# Reading an antibody interface on a HicA family toxin, edit by edit

The target is a HicA family toxin from a type II toxin-antitoxin system of Methylobacterium.

Target sequence: MAAVTPAAAIDRARALLVAEGFVEVGQGTRGESFYFSLPGAEGQLRVANHPRTPRQRLKHPEVVASLVVAEPLSEAALRGRLSATLRDFRARRGQPTMAIKPPRQL

Starting antibody, heavy-chain then light-chain variable domain, each numbered sequentially from its own first residue: VH: QVQLKQSGAELMKPGASVKISCKATGYTFTNSLTEWVKQRPGHGLEWIGEIAPSRGLSNYNEKFKGKATLTADTSSNTAYMQLSSLTSEDSAVYYCARVEFDDDDDDDDPGMDFWGQGTSVTVSS VL: DIQLTQSPASLSASVGETVTITCRASGNVGIAVAWYQQKQGKSPQLLVYNEGILADGVPSRFSGSGSGTQYSLKINSLQPEDFGNYYCQHNALLPHTFGGGTKLELK

Predicted complex (target, then binder):
């Protein structure tokens, strides 16, 4: 049950979200934040190693849930936090919309 | 050419309300935030609040809730700030400014890169 | 609220000197710090934001640095147009706050 680095935990969260039917639709310029949509649902879920600033939240209100991994986590802790984040996403999403931020290119 | 043009100076009586306009040109108004800043002589700069025009969402400095109301008209690319129940403490120069975000949903928090010329409000006794 | 303590409040210097202005935050503001210049009777202008990124058109003699709670603006080889007021601002939490300002005057 060893803790993994934030980057490794984020990579695992990204894989788990894809398994849950989410689609990665963007990532931050520094490769530290990742954005997911769920087809047929409004809003985005964010996974990152740092919290958003107030301006970032104001500019992008479509991000309704965020998983922040700023320290090493065990697999069990990661899954617990991801479950809580998924509950937030379901509770905060509005009506389905096609107005989703386009994926970043690499 | 990015420009924010503010409405002209206002001389107001105590208890009145004033509405300051900030017309944006040369950029996509709906992809940016419009910030509002107060400056009184000897008091430096105070942040009032900000508005995201595309969604009509705002953040306010708690100090200015109830005093300032931020709105935006996307058809005219104009942001507004209304100041209510004016007192002598409201005599100041008020600025609007732009914060533009990259489409990439960048992790950076950019600054206020373009400012209006300022609107002087003077509240007489 | 996070408060920014800016020092010095005023500074006299000659053209060609190098000066440093500091900004200390009462809590961690990370990379979300910006620096502004305001000349007498004019609007403020953005100089530096985030991890010391220069705004467009700002000369390379300006540089920003710092992290956590301690931030600095350095101006190498002062020019006549550099005299005026300087303000730091953080955007890490609401409300966004400014430092008290530094008046940079010609000696």
């Amino acid at each position: 049950m060893a803790a993994v680095t934030p980057a490794a935990a984020i990579d695992r969260a990204r894989a788990l979200l894809v398994a849950e039917g989410f689609v990665e639709v963007g990532q931050g310029t520094r490769g530290e934040s990742f954005y997911f949509s769920l087809p047929g649902a409004e809003g985005q879920l964010r996974v990152a190693n740092h919290p958003r600033t107030p301006r970032q939240r104001l500019k992008h209100p479509e991000v309704v849930a965020s998983l922040v991994v700023a320290e090493p986590l065990s697999e069990a802790a990661l899954r617990g936090r991801l479950s809580a984040t998924l509950r937030d996403f379901r509770a905060r999403r509005g009506q389905p919309t096609m107005a989703i931020k386009p994926p970043r290119q690499l | 050419q990015v420009q924010l043009k503010q409405s002209g100076a206002e001389l107001m009586k105590p208890g009145a309300s004033v509405k300051i306009s900030c017309k944006a040109t040369g950029y996509t108004f709906t992809n940016s935030l419009t910030e509002w800043v107060k400056q009184r002589p000897g008091h430096g700069l105070e942040w009032i609040g900000e508005i995201a025009p595309s969604r009509g969402l705002s953040n306010y400095n708690e100090k200015f809730k109830g005093k300032a109301t931020l709105t935006a008209d996307t058809s005219s690319n104009t942001a507004y700030m209304q100041l209510s129940s004016l007192t002598s403490e409201d005599s100041a120069v008020y600025y609007c400014a732009r914060v533009e975000f990259d489409d990439d949903d960048d992790d950076d928090d950019p600054g206020m890169d373009f400012w209006g010329q300022g609107t002087s409000v003077t509240v007489s006794s | 609220d996070i408060q920014l303590t800016q020092s010095p409040a005023s500074l006299s210097a000659s053209v060609g000197e190098t000066v440093t202005i500091t900004c200390r935050a009462s809590g961690n503001v990370g990379i979300a710090v910006a620096w502004y210049q305001q000349k007498q009777g004019k609007s403020p202008q953005l100089l530096v934001y985030n991890e010391g990124i220069l705004a467009d058109g700002v000369p390379s003699r300006f540089s920003g640095s710092g992290s956590g709670t301690q931030y600095s603006l350095k101006i190498n080889s002062l020019q006549p147009e550099d005299f005026g007021n300087y303000y730091c601002q953080h955007n890490a939490l609401l409300p966004h706050t400014f430092g008290g300002g530094t008046k940079l005057e010609l000696k």

Every structure and every effect described here was computed, by predicting the complex and judging its interface, and none was measured in a laboratory.

## Step 1: light-chain alanine 92 to glycine, leucine 94 to serine

The parent sequence, meaning the best design so far, was here the starting antibody. Both edits fell in the third light-chain loop, CDR-L3. Ala92 only grazed the target's Pro54, while Leu94 rested firmly against that same proline.

If both edits went ahead, the parent sequence was expected to remain the better binder of the target. Neither Gly92 nor Ser94 could be placed reliably in the new model, so the contacts say little. A likely reason is that both replacements offered less nonpolar surface to Pro54, though the pair cannot be separated. The parent sequence stayed as it was.

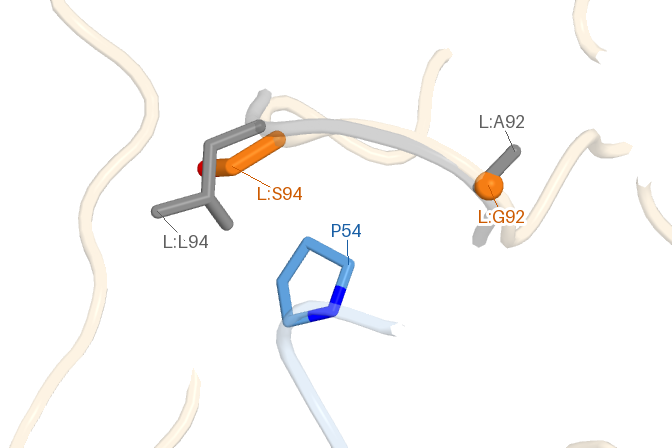
Light-chain Leu94 to serine and Ala92 to glycine beside the target's Pro54, with the old side chains in gray, the new ones in orange and the target in blue. Throughout, dashed lines are the polar contacts of just the one model drawn; the description keeps to bonds found in a majority of the models.

## Step 2: heavy-chain aspartate 109 to serine

Asp109 sat in CDR-H3, the long, acid-rich third loop of the heavy chain. It hydrogen-bonded to the target's Thr53, lay against Thr53 and Arg55, and formed a salt bridge with Arg55.

When serine was introduced, the complex with the target was predicted to be no different. Ser109 held no lasting contact with the toxin, and light-chain Asn91 lost its hydrogen bond to Arg55. Perhaps the other acids facing Arg55, heavy-chain Glu35 and Glu50, supplied enough opposite charge without Asp109. The edit was not carried forward.

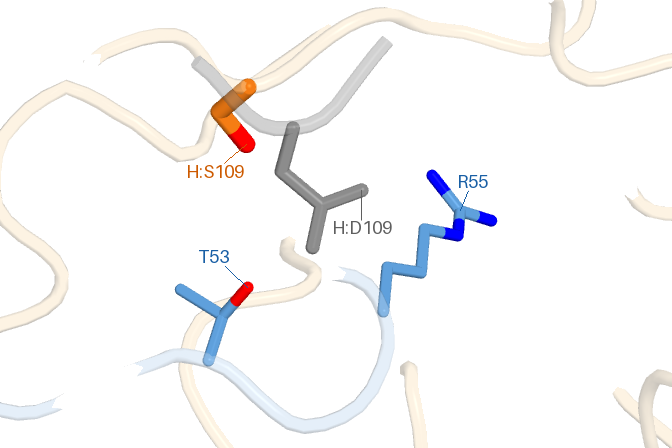
Heavy-chain Asp109 to serine, with the target's Thr53 and Arg55.

## Step 3: heavy-chain glutamate 50 to lysine, light-chain asparagine 91 to glutamate

Glu50, in CDR-H2, formed a salt bridge with the target's Arg55 and lay against Leu58. Asn91, in CDR-L3, hydrogen-bonded to Arg55 and rested against it. The two edits therefore met at one target residue, one bringing a positive charge and the other a negative one.

With this pair, the association of the binder with the target seemed, in the prediction, to deteriorate sharply. Neither new side chain could be placed with confidence. The likelier culprit is the lysine, whose positive charge would repel Arg55, but no variant tested it alone. The parent sequence was kept.

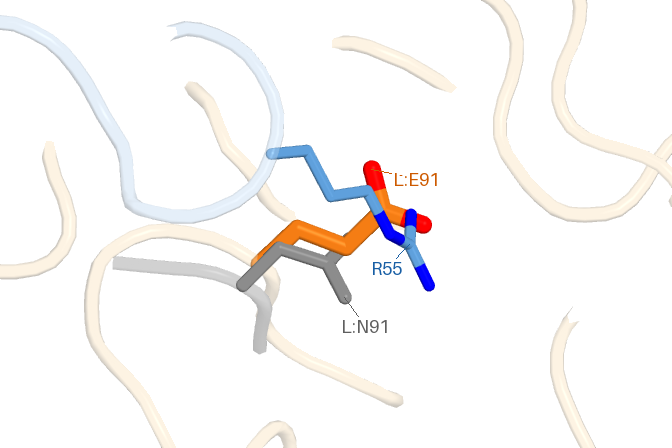
Light-chain Asn91 to glutamate near the target's Arg55, with the variant laid onto the earlier design's pose.

## Step 4: light-chain glutamate 51 to tryptophan

Glu51, in CDR-L2, had no lasting contact with the toxin. The edit put a large aromatic side chain where a charged one had been.

If this edit went ahead, the parent sequence was expected to be matched as a binder of the target. Trp51 did not reach the toxin either, and the one recorded change was elsewhere: heavy-chain Leu57 now also touched the target's Leu58. The simplest reading is that even a large side chain adds little where it meets no target surface. The parent sequence remained unchanged.

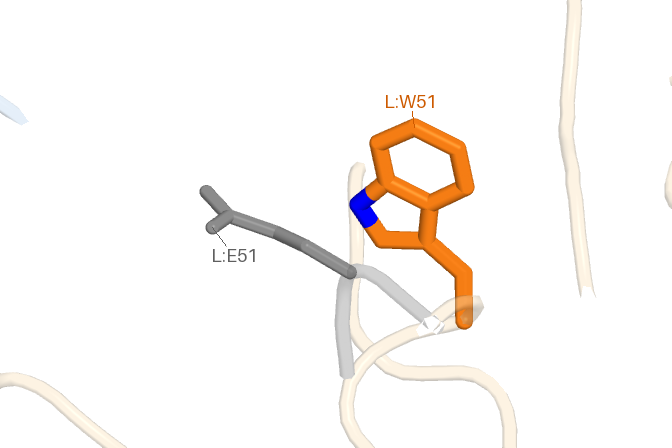
Light-chain Glu51 to tryptophan, with the old binder laid onto the new pose and no target residue close enough to be drawn.

## Step 5: heavy-chain valine 99 to threonine, light-chain leucine 94 to glycine

Val99, near the start of CDR-H3, lay against the target's Arg55. Leu94, in CDR-L3, again sat against Pro54. Both edits reduced the nonpolar character of the binder's surface.

When the two were introduced, the complex with the target was predicted to be much weaker. Neither new residue had a trustworthy position. Lost nonpolar contact is a reasonable suspicion, since glycine has no side chain to set against Pro54 and threonine is more polar than valine. How the harm divides between them is unknown. The parent sequence stood.

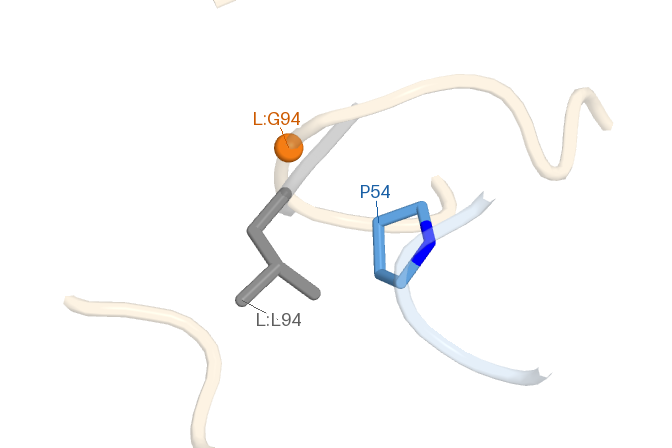
Light-chain Leu94 to glycine near the target's Pro54, with the variant laid onto the earlier design's pose.

## Step 6: heavy-chain arginine 55 to tyrosine, aspartate 106 to proline

The binder's own Arg55, in CDR-H2, lay against the target's Pro61 and formed a salt bridge with Glu62. Asp106, in CDR-H3, made a hydrogen bond to the target's Gln56 through its backbone.

With both edits, the association of this binder with the target seemed to improve, according to the prediction. Tyr55 kept the contact with Pro61 but gave up the salt bridge. Pro106 traded the backbone hydrogen bond for contact with Gln27, Gly28 and Tyr35. Nearby, heavy-chain Asp105 and Asp107 gained hydrogen bonds to the backbone of Thr29 and to Tyr35. The added nonpolar surface of proline beside Tyr35 may have helped, but the two edits were never separated. Both were carried forward into a new parent sequence.

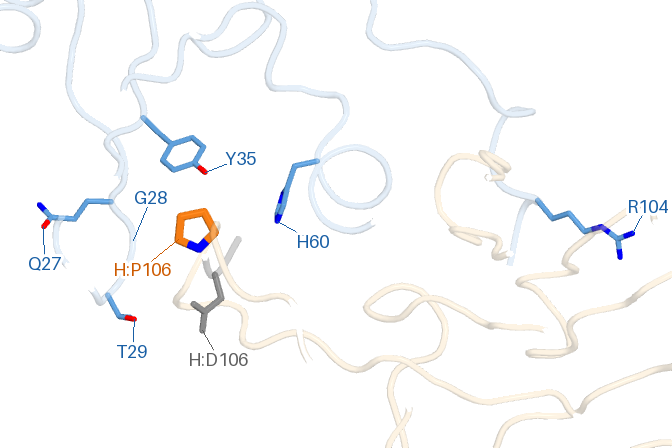
Heavy-chain Asp106 to proline, with target residues including Gln27, Gly28, Thr29 and Tyr35.

## Step 7: heavy-chain alanine 52 to tryptophan

Ala52, in CDR-H2, lay against the target's Leu58. The edit replaced one of the smallest side chains with the largest.

If this edit went ahead, the parent sequence was expected to remain the better binder of the target. Trp52 touched both Leu58 and Lys59, and heavy-chain Asp103 and Asp109 gained salt bridges to Lys59 and Arg55. Yet Tyr55 and Leu57, in the same loop, both lost their contact with Pro61. Tryptophan was probably too bulky here, displacing its neighbors. Alanine was retained.

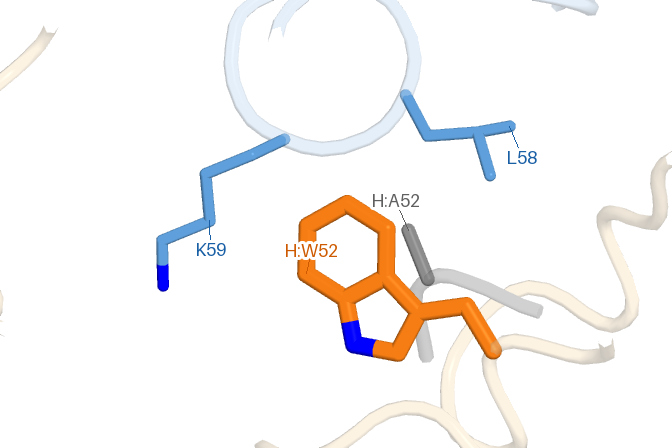
Heavy-chain Ala52 to tryptophan, with the target's Leu58 and Lys59.

## Step 8: light-chain isoleucine 31 to leucine

Ile31, in CDR-L1, made only slight contact with the target's Arg30. Leucine is an isomer of isoleucine, equally nonpolar but differently branched.

When leucine was introduced, the complex with the target was predicted to be no different. Leu31 did settle more fully against Arg30. A nonpolar side chain probably gains little from a charged partner at this spot. The parent sequence kept its isoleucine.

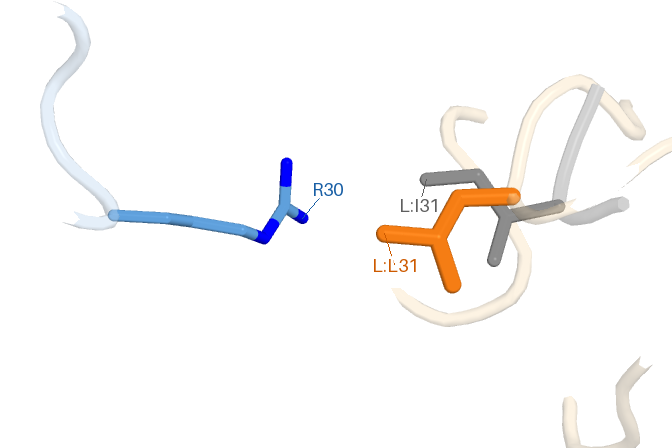
Light-chain Ile31 to leucine, with the target's Arg30.

## Step 9: light-chain isoleucine 31 to glycine

The same CDR-L1 position was edited again, this time by removing the side chain. What stood to be lost was the slight contact with the target's Arg30.

With glycine, the association of this binder with the target seemed to hold, as far as the model could tell. Gly31 made no lasting contact with the toxin. Together with the leucine result, this suggests that the side chain here contributes little. The edit was not adopted.

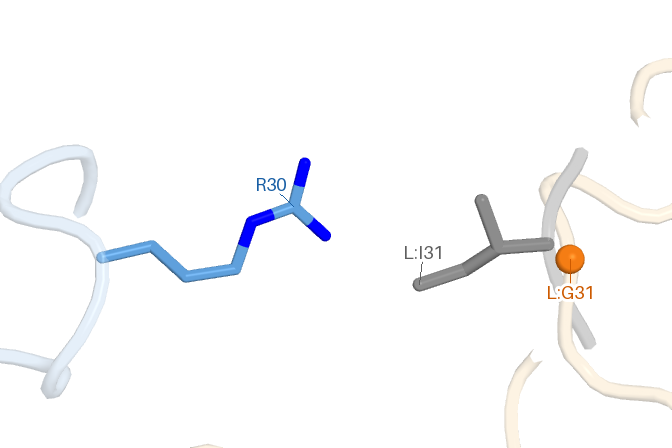
Light-chain Ile31 to glycine, with the target's Arg30.

## Step 10: heavy-chain leucine 33 to glutamate

Leu33, in CDR-H1, lay against the target's Arg55 and Leu58. The edit exchanged a nonpolar side chain for a negatively charged one.

If this edit went ahead, the parent sequence was expected to remain by far the better binder of the target. Glu33 still touched Leu58, also reached Lys59, and hydrogen-bonded to the backbone of Lys59. However, heavy-chain Asn59 lost its contact with Leu58. The probable cost was placing a charged group against nonpolar Leu58, which the new polar contact did not repay. Leucine stayed.

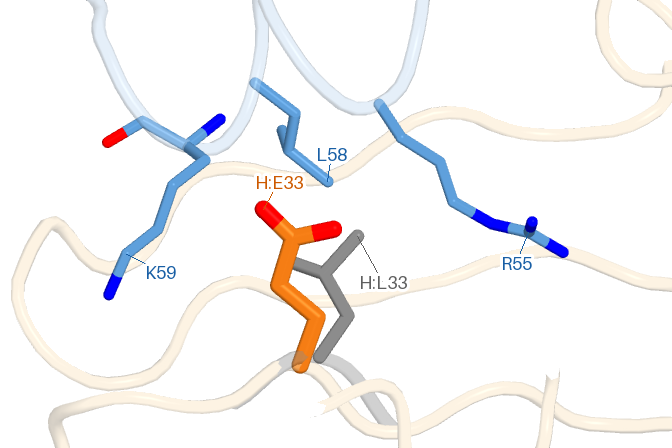
Heavy-chain Leu33 to glutamate, with the target's Arg55, Leu58 and Lys59.

## Step 11: heavy-chain aspartate 107 to valine

In the parent sequence, Asp107 of CDR-H3 was richly engaged. It hydrogen-bonded to the target's Ser33 and Tyr35, formed a salt bridge with Arg46, lay against Gly28, and made a backbone hydrogen bond to Gln56.

When valine was introduced, the complex with the target was predicted to be weaker. Only the backbone hydrogen bond to Gln56 survived at this position. The binder's pose shifted, and heavy-chain Asn31 and Asp105 lost hydrogen bonds to Lys59 and to the backbone of Thr29. Valine can neither pair with Arg46 nor hydrogen-bond through its side chain, which plausibly explains the loss. Aspartate was kept.

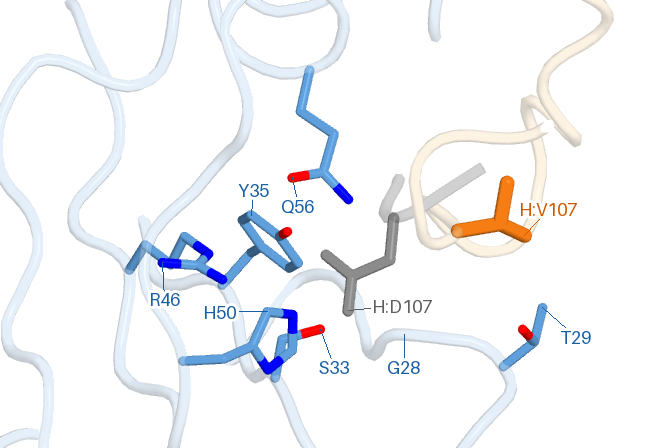
Heavy-chain Asp107 to valine, with target residues including Ser33, Tyr35, Arg46 and Gln56.

## Step 12: heavy-chain aspartate 109 to proline

Asp109 returned as the edited position. In this parent sequence it hydrogen-bonded to the target's Thr53 and lay against Thr53 and Gln56, without the earlier salt bridge to Arg55.

With proline, the association of this binder with the target seemed to hold in the prediction. Pro109 made no lasting contact, but heavy-chain Phe101 and light-chain Asn91 now rested against Arg55, and heavy-chain Asp108 formed a salt bridge with Arg30. These gains may have offset the lost polar contact. The parent sequence did not change.

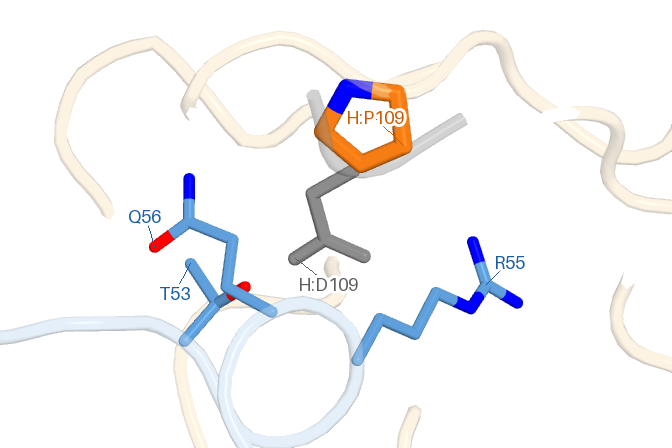
Heavy-chain Asp109 to proline, with the target's Thr53, Arg55 and Gln56.

## Step 13: light-chain asparagine 50 to leucine, histidine 96 to tyrosine

Asn50, in CDR-L2, had no lasting contact with the toxin. His96, in CDR-L3, lay against the target's Pro54 and Arg55.

If both edits went ahead, the parent sequence was expected to be outperformed as a binder of the target. Leu50 still met nothing on the toxin. Tyr96 kept both of histidine's contacts and added a hydrogen bond to the backbone of Arg55, while heavy-chain Phe101 also came to rest against Arg55. Tyrosine's pairing of an aromatic ring with a polar hydroxyl suits this spot, although a share for Leu50 cannot be excluded. Both edits entered the new parent sequence.

## Step 14: heavy-chain aspartate 108 to threonine, light-chain alanine 92 to isoleucine

Asp108, in CDR-H3, made only marginal contact with the target's Gln56. Ala92, in CDR-L3, likewise grazed Thr53 and Pro54.

When the two were introduced, the complex with the target was predicted to be weaker. Thr108 and Ile92 each made the same faint contacts as their predecessors. The visible losses were at heavy-chain Asp109, which gave up its hydrogen bond to Thr53 and its contact with Gln56. Those contacts had proved dispensable in earlier parent sequences, so they do not fully explain the result, and neither edit can be blamed alone. The parent sequence was retained.

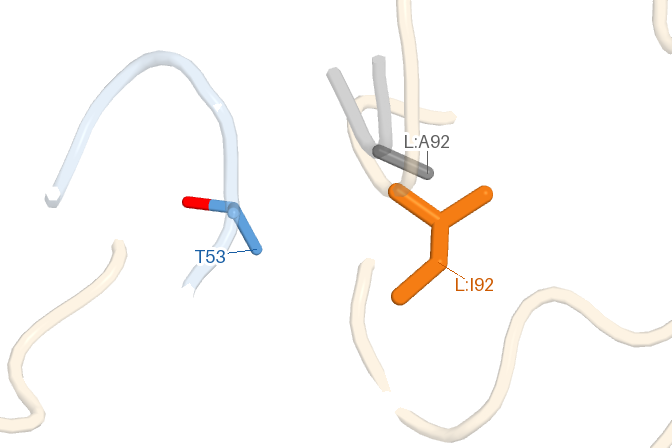
Light-chain Ala92 to isoleucine, with the target's Thr53.

## Step 15: heavy-chain aspartate 109 to threonine, light-chain tyrosine 96 to aspartate

Asp109 hydrogen-bonded to the target's Thr53 and lay against Thr53 and Gln56. Tyr96 rested against Pro54 and Arg55 and hydrogen-bonded to the backbone of Arg55.

With this pair, the association of the binder with the target seemed, by prediction, to deteriorate sharply. Thr109 hydrogen-bonded to Gln56 instead. Asp96 formed a salt bridge with Arg55 but no longer covered Pro54. Losing the aromatic ring is the likelier cause, since position 109 had tolerated serine and proline, though in earlier parent sequences. Neither edit was adopted.

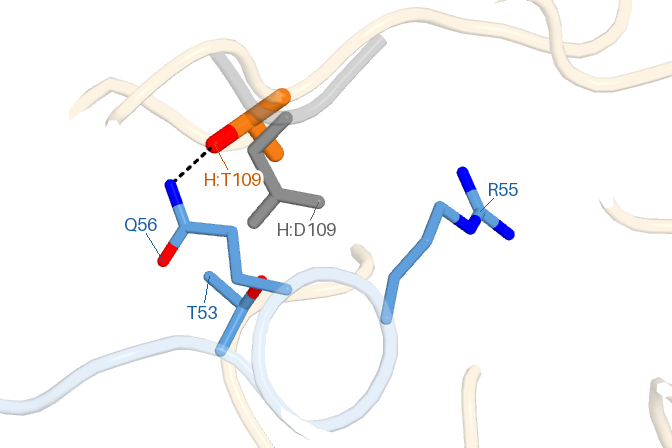
Heavy-chain Asp109 to threonine, with the target's Thr53, Arg55 and Gln56.

## Step 16: heavy-chain proline 106 to threonine, aspartate 107 to lysine

Pro106 lay against the target's Gln27 and Tyr35. Its neighbor Asp107 held the salt bridge with Arg46, the hydrogen bonds to Ser33 and Tyr35, the contact with Gly28 and the backbone hydrogen bond to Gln56.

If both edits went ahead, the parent sequence was expected to remain the better binder of the target. Thr106 made only faint contacts. Lys107 found new partners, including a salt bridge with Glu62 and a hydrogen bond to Gln44, but the pose shifted and heavy-chain Leu57 and Asn59 lost their contacts with Leu58. Lysine's positive charge would be unwelcome near Arg46, a plausible cause of the shift, though threonine may have contributed. The parent sequence stood.

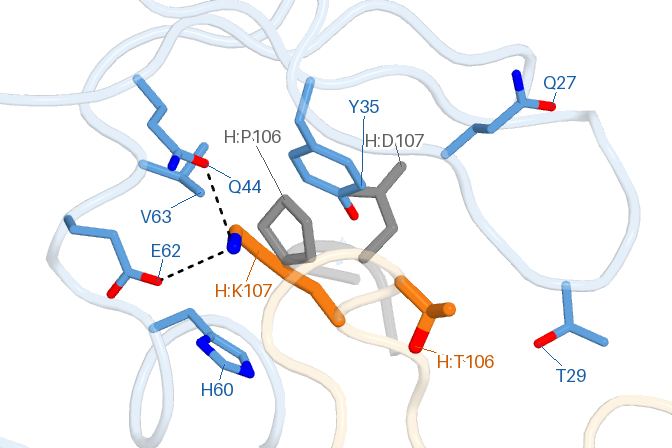
Heavy-chain Asp107 to lysine and Pro106 to threonine, with the old binder laid onto the new pose and target residues including Gln27, Tyr35, Gln44 and Glu62.

## Step 17: heavy-chain alanine 52 to asparagine

Position 52 of CDR-H2 was edited again. Its alanine lay against the target's Leu58, and the replacement was a modestly larger, polar side chain.

When asparagine was introduced, the complex with the target was predicted to be tighter. Asn52 kept the contact with Leu58 and added a hydrogen bond to that residue's backbone, while Leu57 lost its own contact with Leu58. Asparagine probably succeeds by bringing a polar group without tryptophan's bulk. As the only edit in this step, it accounts for the predicted gain, and it was carried forward.

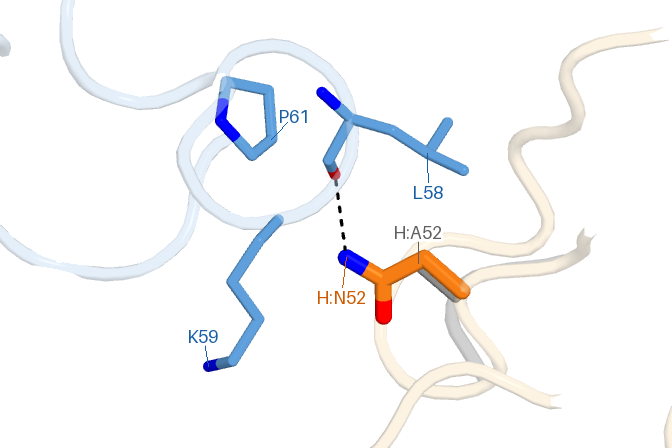
Heavy-chain Ala52 to asparagine, with the target's Leu58, Lys59 and Pro61.

## Step 18: heavy-chain tyrosine 55 to valine, light-chain tyrosine 96 to tryptophan

Tyr55, in CDR-H2, lay against the target's Pro61. Tyr96, in CDR-L3, rested against Pro54 and Arg55 and hydrogen-bonded to the backbone of Arg55.

With both edits, the association of this binder with the target seemed, in the model, to deteriorate badly. Val55 still touched Pro61, but Leu57 beside it no longer did. Trp96 kept only Arg55, losing Pro54 and the hydrogen bond. The loss of tyrosine's polar contact may be part of the reason, but the edits were not tested apart. The parent sequence was left intact.

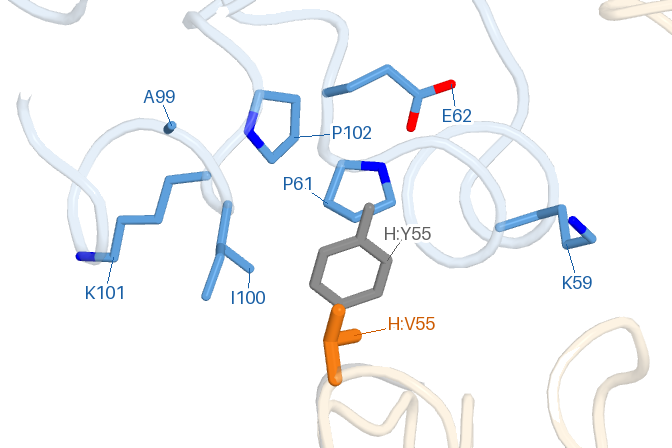
Heavy-chain Tyr55 to valine, with target residues including Lys59, Pro61 and Glu62.

## The overall best design

The best design was the parent sequence left by the asparagine 52 edit. It differs from the starting antibody by heavy-chain Asn52, Tyr55 and Pro106 and light-chain Leu50 and Tyr96, and it is predicted to bind far better than the start.

Final antibody, heavy-chain then light-chain variable domain: VH: QVQLKQSGAELMKPGASVKISCKATGYTFTNSLTEWVKQRPGHGLEWIGEINPSYGLSNYNEKFKGKATLTADTSSNTAYMQLSSLTSEDSAVYYCARVEFDDDDPDDDPGMDFWGQGTSVTVSS VL: DIQLTQSPASLSASVGETVTITCRASGNVGIAVAWYQQKQGKSPQLLVYLEGILADGVPSRFSGSGSGTQYSLKINSLQPEDFGNYYCQHNALLPYTFGGGTKLELK

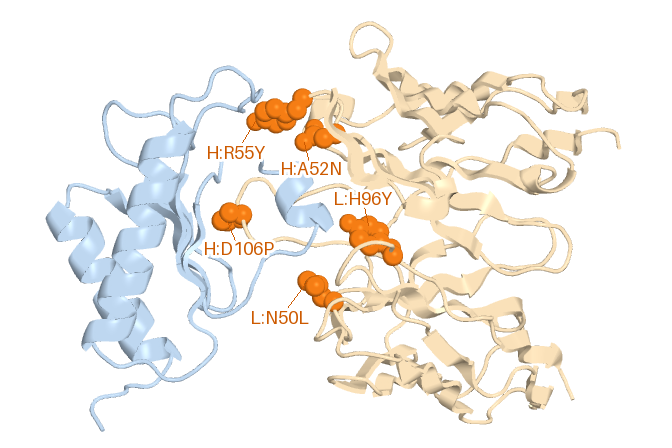
The whole final complex, with the target in pale blue, the binder in pale orange and the side chains that differ from the start as orange spheres.

## What this target wants from a binder

The predictions favor negative charge around the target's Arg55, supplied by heavy-chain Glu35 and Glu50. Lysine at position 50 looks unwise, though it was tried only alongside another edit. Heavy-chain Asp107 is the other key acid, reaching Arg46, Ser33 and Tyr35. Valine there was predicted to weaken binding by itself, and lysine did no better in company.

Around Leu58, the predictions favor a nonpolar residue at heavy-chain position 33 and a compact polar one at 52. Glutamate at 33 and tryptophan at 52 each fared worse alone, whereas asparagine at 52 gained a hydrogen bond.

Pro54 appears to want nonpolar or aromatic cover from light-chain Leu94 and Tyr96. Serine or glycine at 94, and aspartate or tryptophan at 96, all appeared in weaker designs, but always with a second edit. Tyrosine at heavy-chain 55, against Pro61, and proline at 106, beside Tyr35, belong to the best design, with their separate contributions unresolved.

Some positions look forgiving. Light-chain 31 accepted leucine or glycine, light-chain 51 accepted tryptophan, and heavy-chain 109 accepted serine or proline, all without a clear predicted change. The broader lesson is to match charge and size to the local target surface, and not to assume that more contacts mean a better binder.